The target is a 7TM-DISM receptor extracellular domain-containing protein from Planctomycetota.

Target sequence: MIRKFLFPRVVFLFFAFSDKANAVYYSLSDEQIRQAIEYGENNKGTDYFTFLDEWMTVADDGYEWAALNTKFSILAYEAKQAALESRRLTQAEIIRFPLEVEDSLSFHVILYGNSSDFAKDYHAVLLYKNKPIQPIIEQNDTHAKPANLGIRIHTSYRAICKYDFPNYYVESDAEVILVVISPTNKERRFFFKLGEMR

Starting binder sequence: MSDRSWDERSVALFNAMAIMMEFMAAAKEYGIDEDSEEVQEILRRLNQMSYDELFDKLLDDIPAEIVELLKERRQ

Folding the sequences together gives this model.
């Protein structure tokens, strides 16, 4: 019989370790470093939304959005920028850039509100298995800039906030929800399937 | 390569991306053809900039250029 896994071979299939993009890489192997650099360099001309799409989610309103910062995505982005400047990352840079997200799940969130300081008292939690994780870094933009979104939101302001969470309880393929909460308890939710992100 | 921190570089990136999305959303509401050569050239220029260029440009007049294009179409 050549079915290698039916009953006695199911364990063999589970030992085919996933080295593909089906989990956040909390640490990068040498091969994953090379892959991130190749992604950046091969995509130097790719628009930023297509380039970062793997790590982005959009709120239900269709224009507030969040991006997960990973070791892979940061390194890939920096390789793209180096290529746009007609150079390659140095070994020092390859070592340095992934350290920006050591031991954390890091998010940037783009929010809109009605004043330059609307986000000053915002906070976030990360829901994992329906339990809130508190952030270790909470950087709310207190100088939101005017946004030009046309008639519907002509006078809106844009804030860019950063929220970092500890990652050692969170499985690298988990489904998590970033919840950004206003001082009036209005919520924005951003759904992240880490199993679909590197 | 710039010696700016990731915090500084990422703010420049996400501002630029947000401006591009705001521009596309406004263009759609104003009936501006998103596929026009004008709109696509602005988007192409922004997407070809490094983060040092984006950082410097966002301090200067990329938003003003976008606002002026939208004003031309609003009449």
């Amino acid at each position: 019989m050549i079915r290698k896994f039916l009953f006695p071979r199911v364990v063999f299939l589970f030992f085919a370790f996933s080295d593909k993009a089906n989990a956040v890489y909390y640490s990068l192997s040498d091969e994953q470093i090379r892959q991130a650099i190749e992604y950046g360099e091969n995509n130097k001309g790719t628009d930023y939304f297509t380039f970062l799409d793997e790590w982005m989610t959009v709120a239900d309103d269709g224009y507030e959005w969040a991006a997960l910062n990973t070791k892979f995505s940061i390194l890939a982005y920096e390789a793209k920028q180096a290529a746009l400047e007609s150079r390659r990352l140095t070994q020092a840079e390859i070592i340095r850039f992934p350290l920006e997200v050591e031991d954390s799940l890091s998010f940037h969130v783009i929010l809109y509100g009605n004043s330059s300081d609307f986000a000053k008292d915002y906070h976030a939690v990360l829901l994992y298995k329906n339990k809130p994780i508190q952030p270790i870094i909470e950087q709310n933009d207190t100088h939101a800039k005017p946004a030009n979104l046309g008639i519907r939101i002509h006078t809106s302001y844009r804030a860019i906030c950063k929220y970092d969470f500890p990652n050692y309880y969170v499985e690298s393929d988990a489904e998590v929800i970033l919840v950004v909460i206003s001082p009036t308890n209005k919520e924005r939710r951003f759904f992240f399937k880490l199993g679909e992100m590197r | 390569m710039s010696d700016r921190s990731w915090d500084e570089r990422s703010v420049a990136l996400f501002n630029a991306m947000a401006i591009m999305m705001e521009f596309m959303a406004a263009a759609k509401e104003y009936g501006i053809d998103e596929d026009s050569e004008e709109v696509q050239e602005i988007l192409r220029r922004l997407n070809q900039m490094s983060y040092d260029e984006l950082f410097d440009k966002l301090l200067d007049d990329i938003p003003a250029e976008i606002v002026e294009l939208l004003k031309e179409r609003r009449q």

All structures and effects described here come from computation, not from experiment.

The first template is the starting binder, whose Trp6 rests against target Ile74, Tyr77 and Glu100, while its Asn47 touches target Asp47 and hydrogen-bonds to the Tyr48 backbone. Does the Trp6→Asp + Asn47→Phe design lose affinity for the target?

Prediction: Yes, affinity is lost, and the template stays. Asp6 pairs with target Arg96 but sits near the like-charged Glu100, and Phe47 cannot keep the hydrogen bond. Either replacement could be responsible.

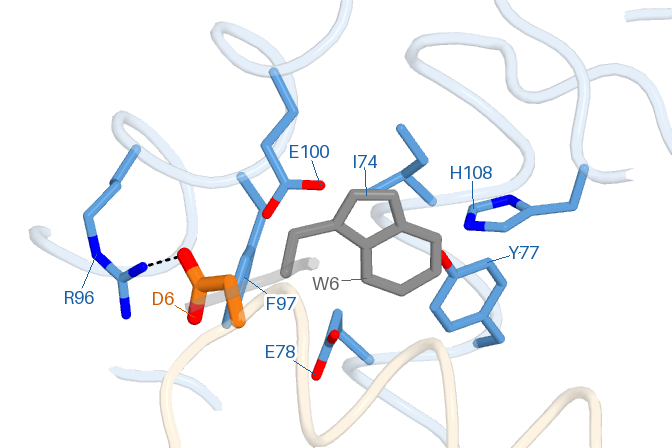
Trp6→Asp near target Ile74, Tyr77, Arg96 and Glu100, with the old side chain gray, the new one orange and target residues blue. The close-ups each come from a single predicted structure, whose polar contacts are dashed; the text follows the consensus of the predictions, so the two can differ.

Binder Met21 lies against target Tyr63, Trp65 and Tyr112, and Ala25 against Leu149. Suppose someone swapped in Met21→Arg + Ala25→Ile. Would that be an upgrade for binding?

Prediction: No, more of a wash, so neither is kept. Arg21 contacts target Phe49 and Trp65 and hydrogen-bonds to the Gly62 backbone, while Ile25 reaches Tyr63. Gains and losses may cancel.

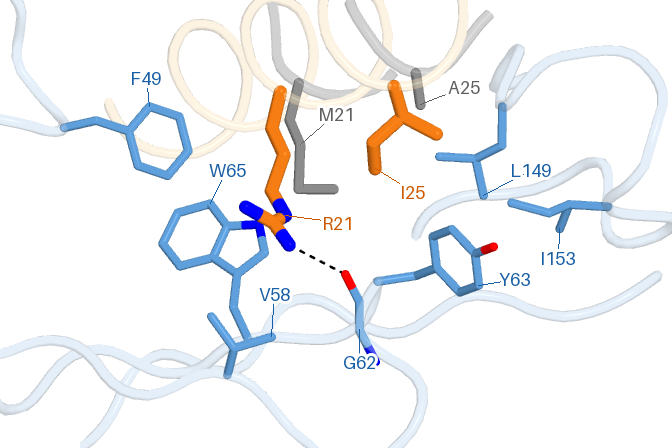
Met21→Arg + Ala25→Ile with target Phe49, Gly62, Tyr63, Trp65 and Leu149.

Binder Phe14 nestles among target Trp65, Ala67, His108, Ile110 and Ile160. Ala18 touches target Arg158, and Tyr30 has no lasting partner. Does Phe14→Met + Ala18→Arg + Tyr30→Leu make this a better binder?

Prediction: No, a far worse one, and the template stands. The binder shifts position, Met14 covers less of the pocket, and Leu30 meets target Ile151. Arg18 crowds target Arg158, making charge repulsion a likely contributor.

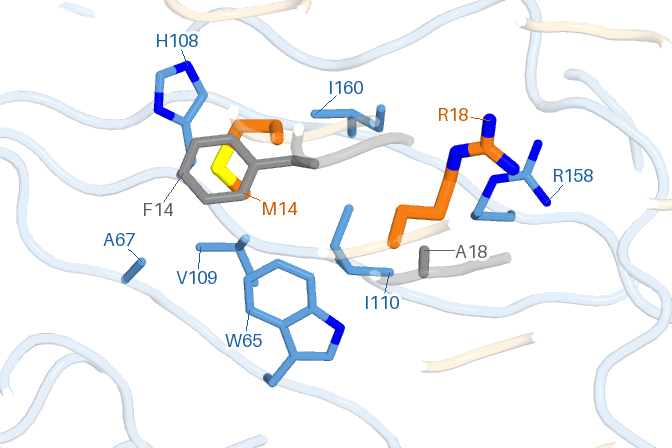
Phe14→Met + Ala18→Arg with target Trp65, His108, Ile110 and Arg158.

Binder Glu22 forms a salt bridge with target Arg158, hydrogen-bonds to Tyr112 and lies along the Ala147–Leu149 loop. Ala26 grazes target Asn148. Does Glu22→Tyr + Ala26→Val bind more tightly than the template?

Prediction: No; binding is much weaker, and the design is dropped. Tyr22 hydrogen-bonds to the target's Ala147 backbone, and Val26 touches Leu149 and Ile151. These contacts apparently cannot replace the acid's bonds to Arg158 and Tyr112.

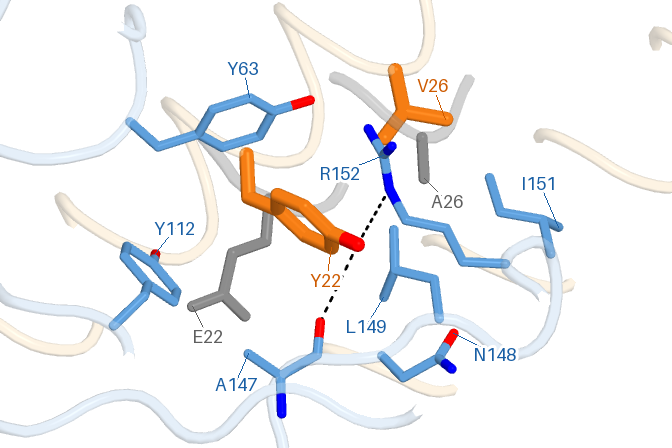
Glu22→Tyr + Ala26→Val with target Tyr112, Ala147, Leu149 and Ile151.

The next design alters the same pair along with binder Leu54, which leans on target Tyr48. Would Glu22→Gln + Ala26→Asp + Leu54→Phe outcompete the template for the target?

Prediction: No, plausibly it would lose, so the template remains. Phe54 keeps the Tyr48 contact, and Asp26 only skims the target loop. Gln22 resembles glutamate in shape yet retains only target Leu149, which suggests that the charge matters.

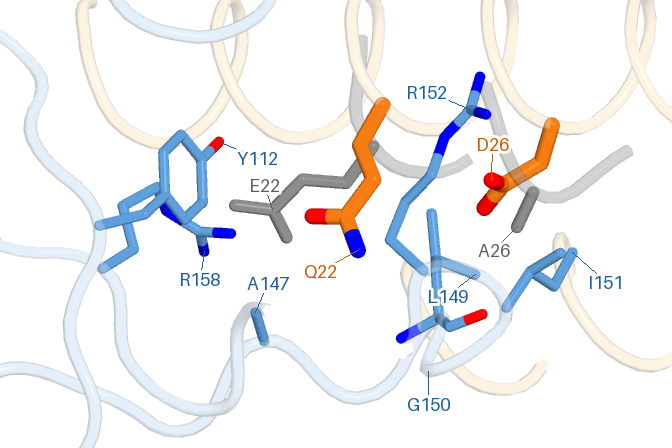
Glu22→Gln + Ala26→Asp with target Tyr112, Leu149, Arg152 and Arg158.

Binder Val11 just brushes target Ile160, beside Phe14 in its pocket at Trp65 and His108. Does Val11→Phe + Phe14→Tyr lose affinity for the target?

Prediction: No, affinity is preserved, though without a gain the template stays. Phe11 settles against Ile160. Tyr14 keeps most of the pocket and hydrogen-bonds to target Asn69, so there seems to be room for a hydroxyl.

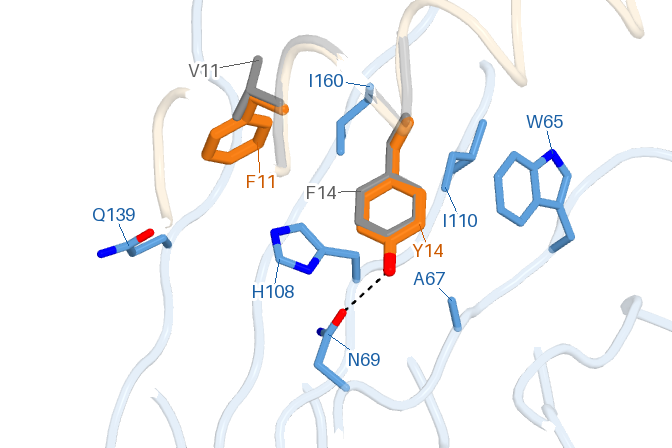
Val11→Phe + Phe14→Tyr with target Trp65, Asn69, His108 and Ile160.

Binder Trp6 covers target Ile74, Tyr77 and Glu100, and Gln48 hydrogen-bonds to the backbone of target Gly45. Would swapping in Trp6→Phe + Gln48→Ala be an upgrade?

Prediction: No, about even, and it is not adopted. Phe6 contacts target Asn69, Ile74, Glu100 and His108, so a smaller ring appears to serve. Ala48 gives up the hydrogen bond, which seems dispensable.

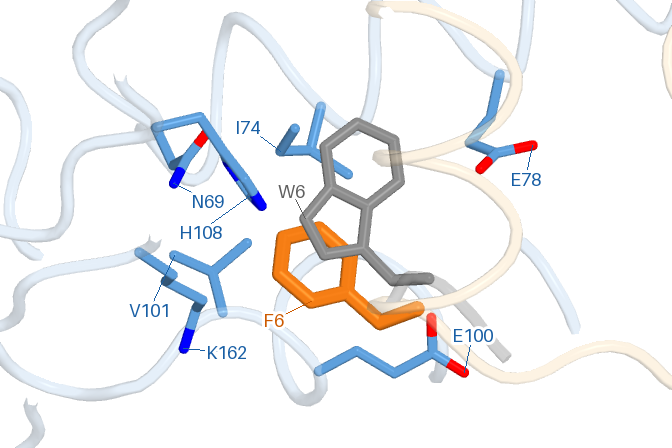
Trp6→Phe with target Asn69, Ile74, Glu100 and His108.

Binder Trp6 and Phe14 occupy their sites at target Ile74 and Trp65, while Arg74 has no steady partner. Does Trp6→Tyr + Phe14→Met + Arg74→Gly improve the binder?

Prediction: No, it is no different, and the template carries on. Tyr6 touches target Ile74, Glu100 and Val101, Met14 touches Trp65, His108 and Ile160, and Gly74 stays unengaged. Methionine's acceptance here casts more suspicion on Ala18→Arg in the earlier design.

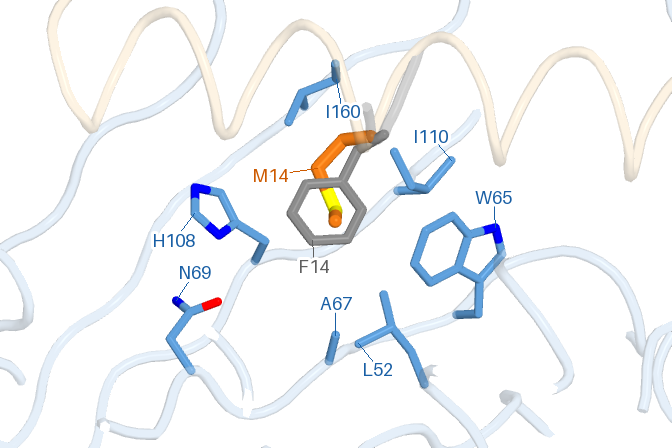
Phe14→Met with target Trp65, His108 and Ile160.

Binder Leu13 sits against target Tyr48 and Tyr77, and Leu70 makes no lasting contact. Does Leu13→Phe + Leu70→Ser bind more tightly than the template?

Prediction: No, binding is essentially unchanged, so neither carries forward. Phe13 keeps both tyrosines and adds target Leu52, while Ser70 touches nothing steadily. The site seems to accept extra bulk without rewarding it.

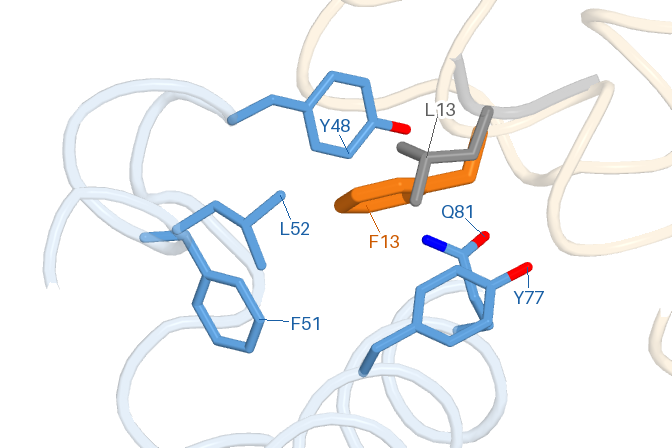
Leu13→Phe with target Tyr48, Leu52 and Tyr77.

Binder Ser10 hydrogen-bonds to target His108 and Gln48 to the Gly45 backbone, while Asp56 has no regular partner. Would Ser10→Val + Gln48→Arg + Asp56→Glu outcompete the template?

Prediction: Yes, plausibly it would, and it becomes the template. Val10 fits against target Tyr77 and His108, Arg48 grazes Leu84, and Glu56 stays free. Binder Trp6 also gains a hydrogen bond to the target's Glu100 backbone. Nonpolar contact between the rings may suit position 10, although no replacement is tested alone.

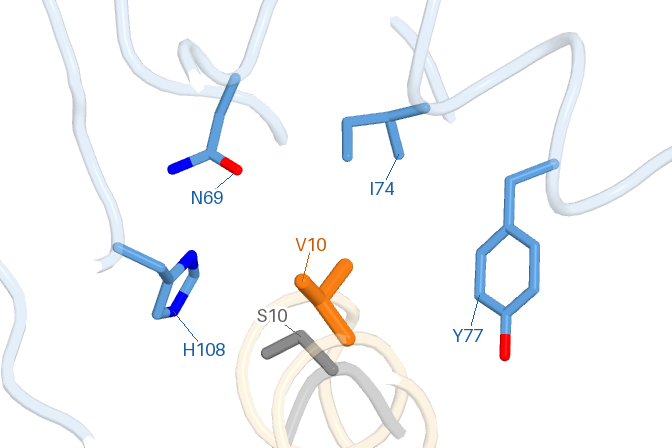
Ser10→Val with target Tyr77 and His108.

In this template, Leu13 touches target Tyr48 and Tyr77, Asn15 hydrogen-bonds to Arg158, and Met20 rests on Phe49. Does Leu13→Val + Asn15→Leu + Met20→Tyr lose affinity?

Prediction: Yes, affinity falls, and the template is retained. Val13 keeps its partners, and Tyr20 touches target Ile2 and Phe49. Leu15 lies against target Arg158 and Ile160 but cannot hydrogen-bond, one possible cost among these changes.

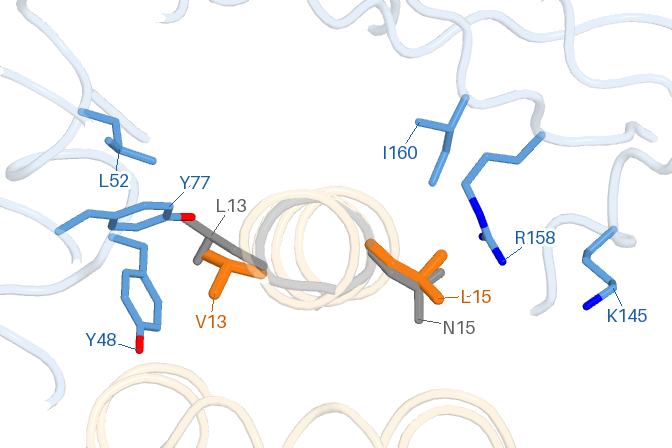
Leu13→Val + Asn15→Leu with target Tyr48, Tyr77, Arg158 and Ile160.

Binder Glu29 meets target Gly150 and Ile151, Leu54 skims Tyr77, and Glu34 has no steady contact. Suppose someone introduced Glu29→Pro + Glu34→Tyr + Leu54→Glu. Would that be an upgrade?

Prediction: No, a downgrade, and it is set aside. None of the new residues holds on to the target. Proline may also disturb the binder's first helix, and a charge at position 54 may unsettle a formerly nonpolar spot.

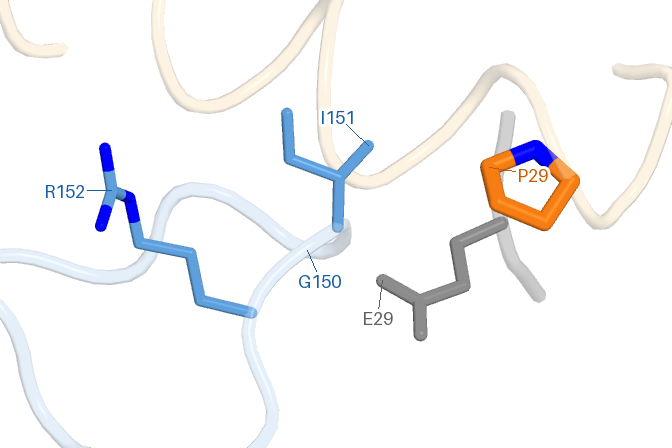
Glu29→Pro with target Gly150, Ile151 and Arg152.

Binder Met20 touches target Phe49, while Tyr51 lies against Tyr77, Glu78 and Gln81 and hydrogen-bonds to Glu78. Does Met20→Tyr + Tyr51→Phe make a better binder?

Prediction: No, a worse one, so the template holds. Tyr20 stays on Phe49, but Phe51 keeps only Gln81. The missing hydroxyl is a likely cause, though Tyr20 has now appeared in two weaker designs.

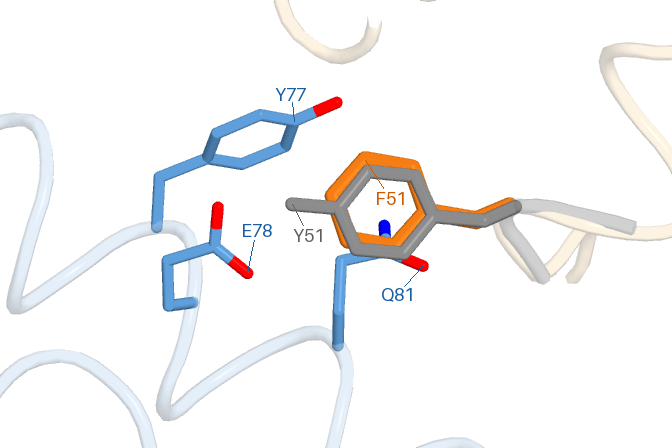
Tyr51→Phe with target Tyr77, Glu78 and Gln81.

Binder Met17 reaches among target Tyr48, Phe49, Leu52, Met56 and Trp65, and Met21 touches Phe5, Tyr63, Trp65 and Tyr112. Does Met17→Ala + Met21→Arg bind more tightly than the template?

Prediction: No; binding is weaker, and both are discarded. Ala17 falls short of target Leu52 and Met56, while Arg21 hydrogen-bonds to the Gly62 and Tyr63 backbone. Since Arg21 was tolerated earlier, the underfilled pocket is the likelier problem.

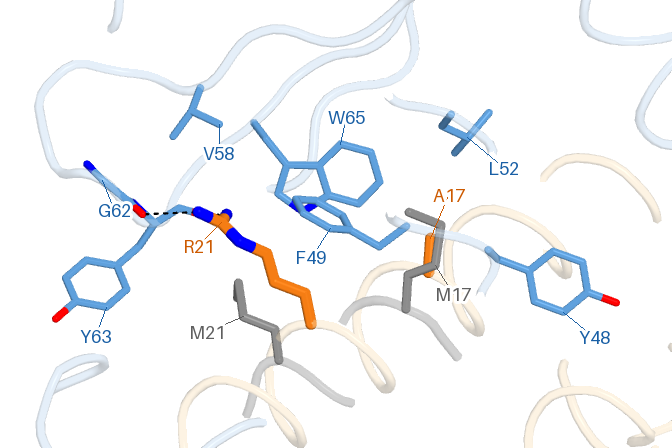
Met17→Ala + Met21→Arg with target Phe49, Leu52, Gly62, Tyr63 and Trp65.

Two binder loop residues come next: Asp35 has no steady partner, and Leu59 hydrogen-bonds through its backbone to target Lys145. Would Asp35→Ser + Leu59→Met outcompete the template?

Prediction: Yes, it probably would, and it takes over as template. Ser35 remains unengaged and Met59 only grazes Lys145, so their own contacts do not explain the gain. Binder Ile62, Ile66 and Leu70 now gather against target Leu149, hinting at an indirect effect.

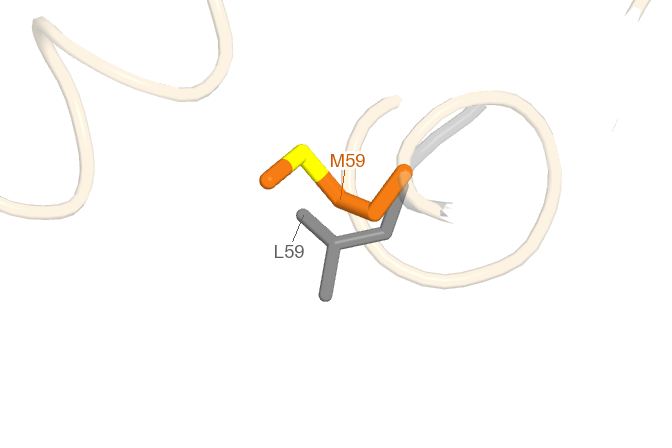
Leu59→Met, with no target residue near enough to be drawn.

Now binder Leu13 touches target Tyr48 and Tyr77, Met20 touches Phe49, and Met21 touches Phe49 and Trp65. Does Leu13→Val + Met20→Tyr + Met21→Arg lose affinity?

Prediction: Yes, a great deal, and the template stays. Those contacts all persist, and Arg21 again bonds to the target backbone, so the local picture explains little. Elsewhere, binder Tyr51 loses its bond to target Glu78 and Ile62 leaves Leu149, suggesting a less favorable overall fit.

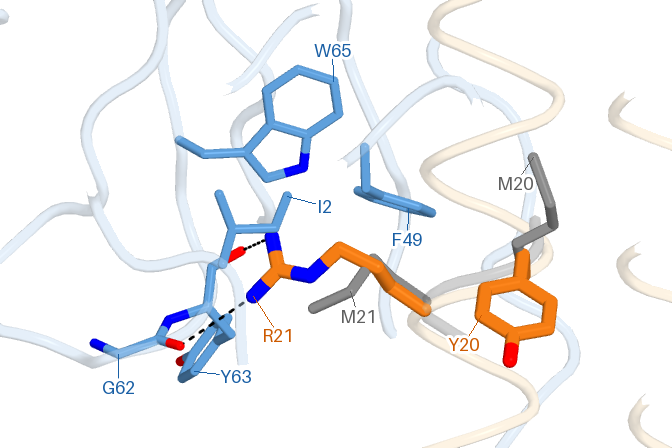
Met20→Tyr + Met21→Arg with target Phe49, Gly62, Tyr63 and Trp65.

Binder Met17 still fills the pocket running from target Tyr48 to Leu52 and Met56, and Tyr51 hydrogen-bonds to Glu78. Would swapping in Met17→Ala + Tyr51→Phe be an upgrade?

Prediction: No, a large downgrade, leaving the template in place. Ala17 again misses Leu52 and Met56, Phe51 only brushes target Tyr77 and Gln81, and binder Trp6 loses part of its grip. The costs of an emptier pocket and a missing hydrogen bond may add up.

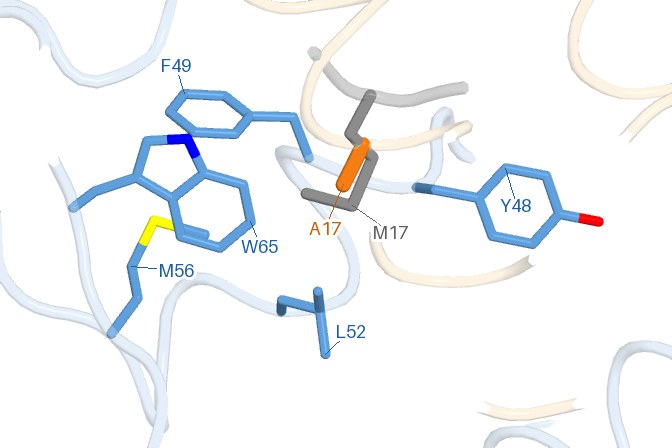
Met17→Ala with target Tyr48, Phe49, Leu52, Met56 and Trp65.

The best design overall carries Ser10→Val + Asp35→Ser + Gln48→Arg + Asp56→Glu + Leu59→Met and is predicted to bind better than the starting binder.

Final binder sequence: MSDRSWDERVVALFNAMAIMMEFMAAAKEYGIDESSEEVQEILRRLNRMSYDELFEKLMDDIPAEIVELLKERRQ

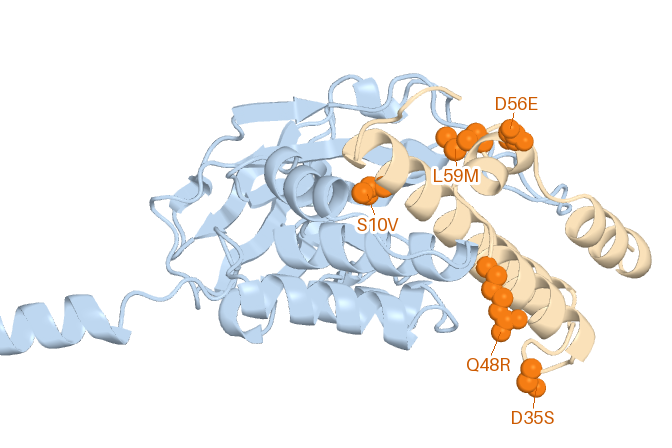
The whole final complex, with the target pale blue, the binder pale orange and side chains that differ from the start as orange spheres.

For this target, the predictions favor a first helix with a largely nonpolar face. That means an aromatic ring at binder position 6 near target Ile74, probably valine at 10 against His108, and leucine or phenylalanine at 13 between Tyr48 and Tyr77. Position 14 accepts phenylalanine, tyrosine or methionine near His108, and 17 seems to need methionine's reach toward Leu52 and Met56. The favored polar anchors are binder Glu22 with target Arg158 and Tyr112, Asn15 with Arg158, Asn47 with the Tyr48 backbone, and Tyr51 with Glu78. Nonpolar cover for target Leu149 may also help.

The predictions argue against stripping those anchors, shrinking Met17, or placing like charges together, as binder Asp6 does with target Glu100 and binder Arg18 with target Arg158. Valine at 13, tyrosine at 20 and proline at 29 also appear only in designs predicted to be weaker. Because every design combines replacements, each of these preferences remains an inference.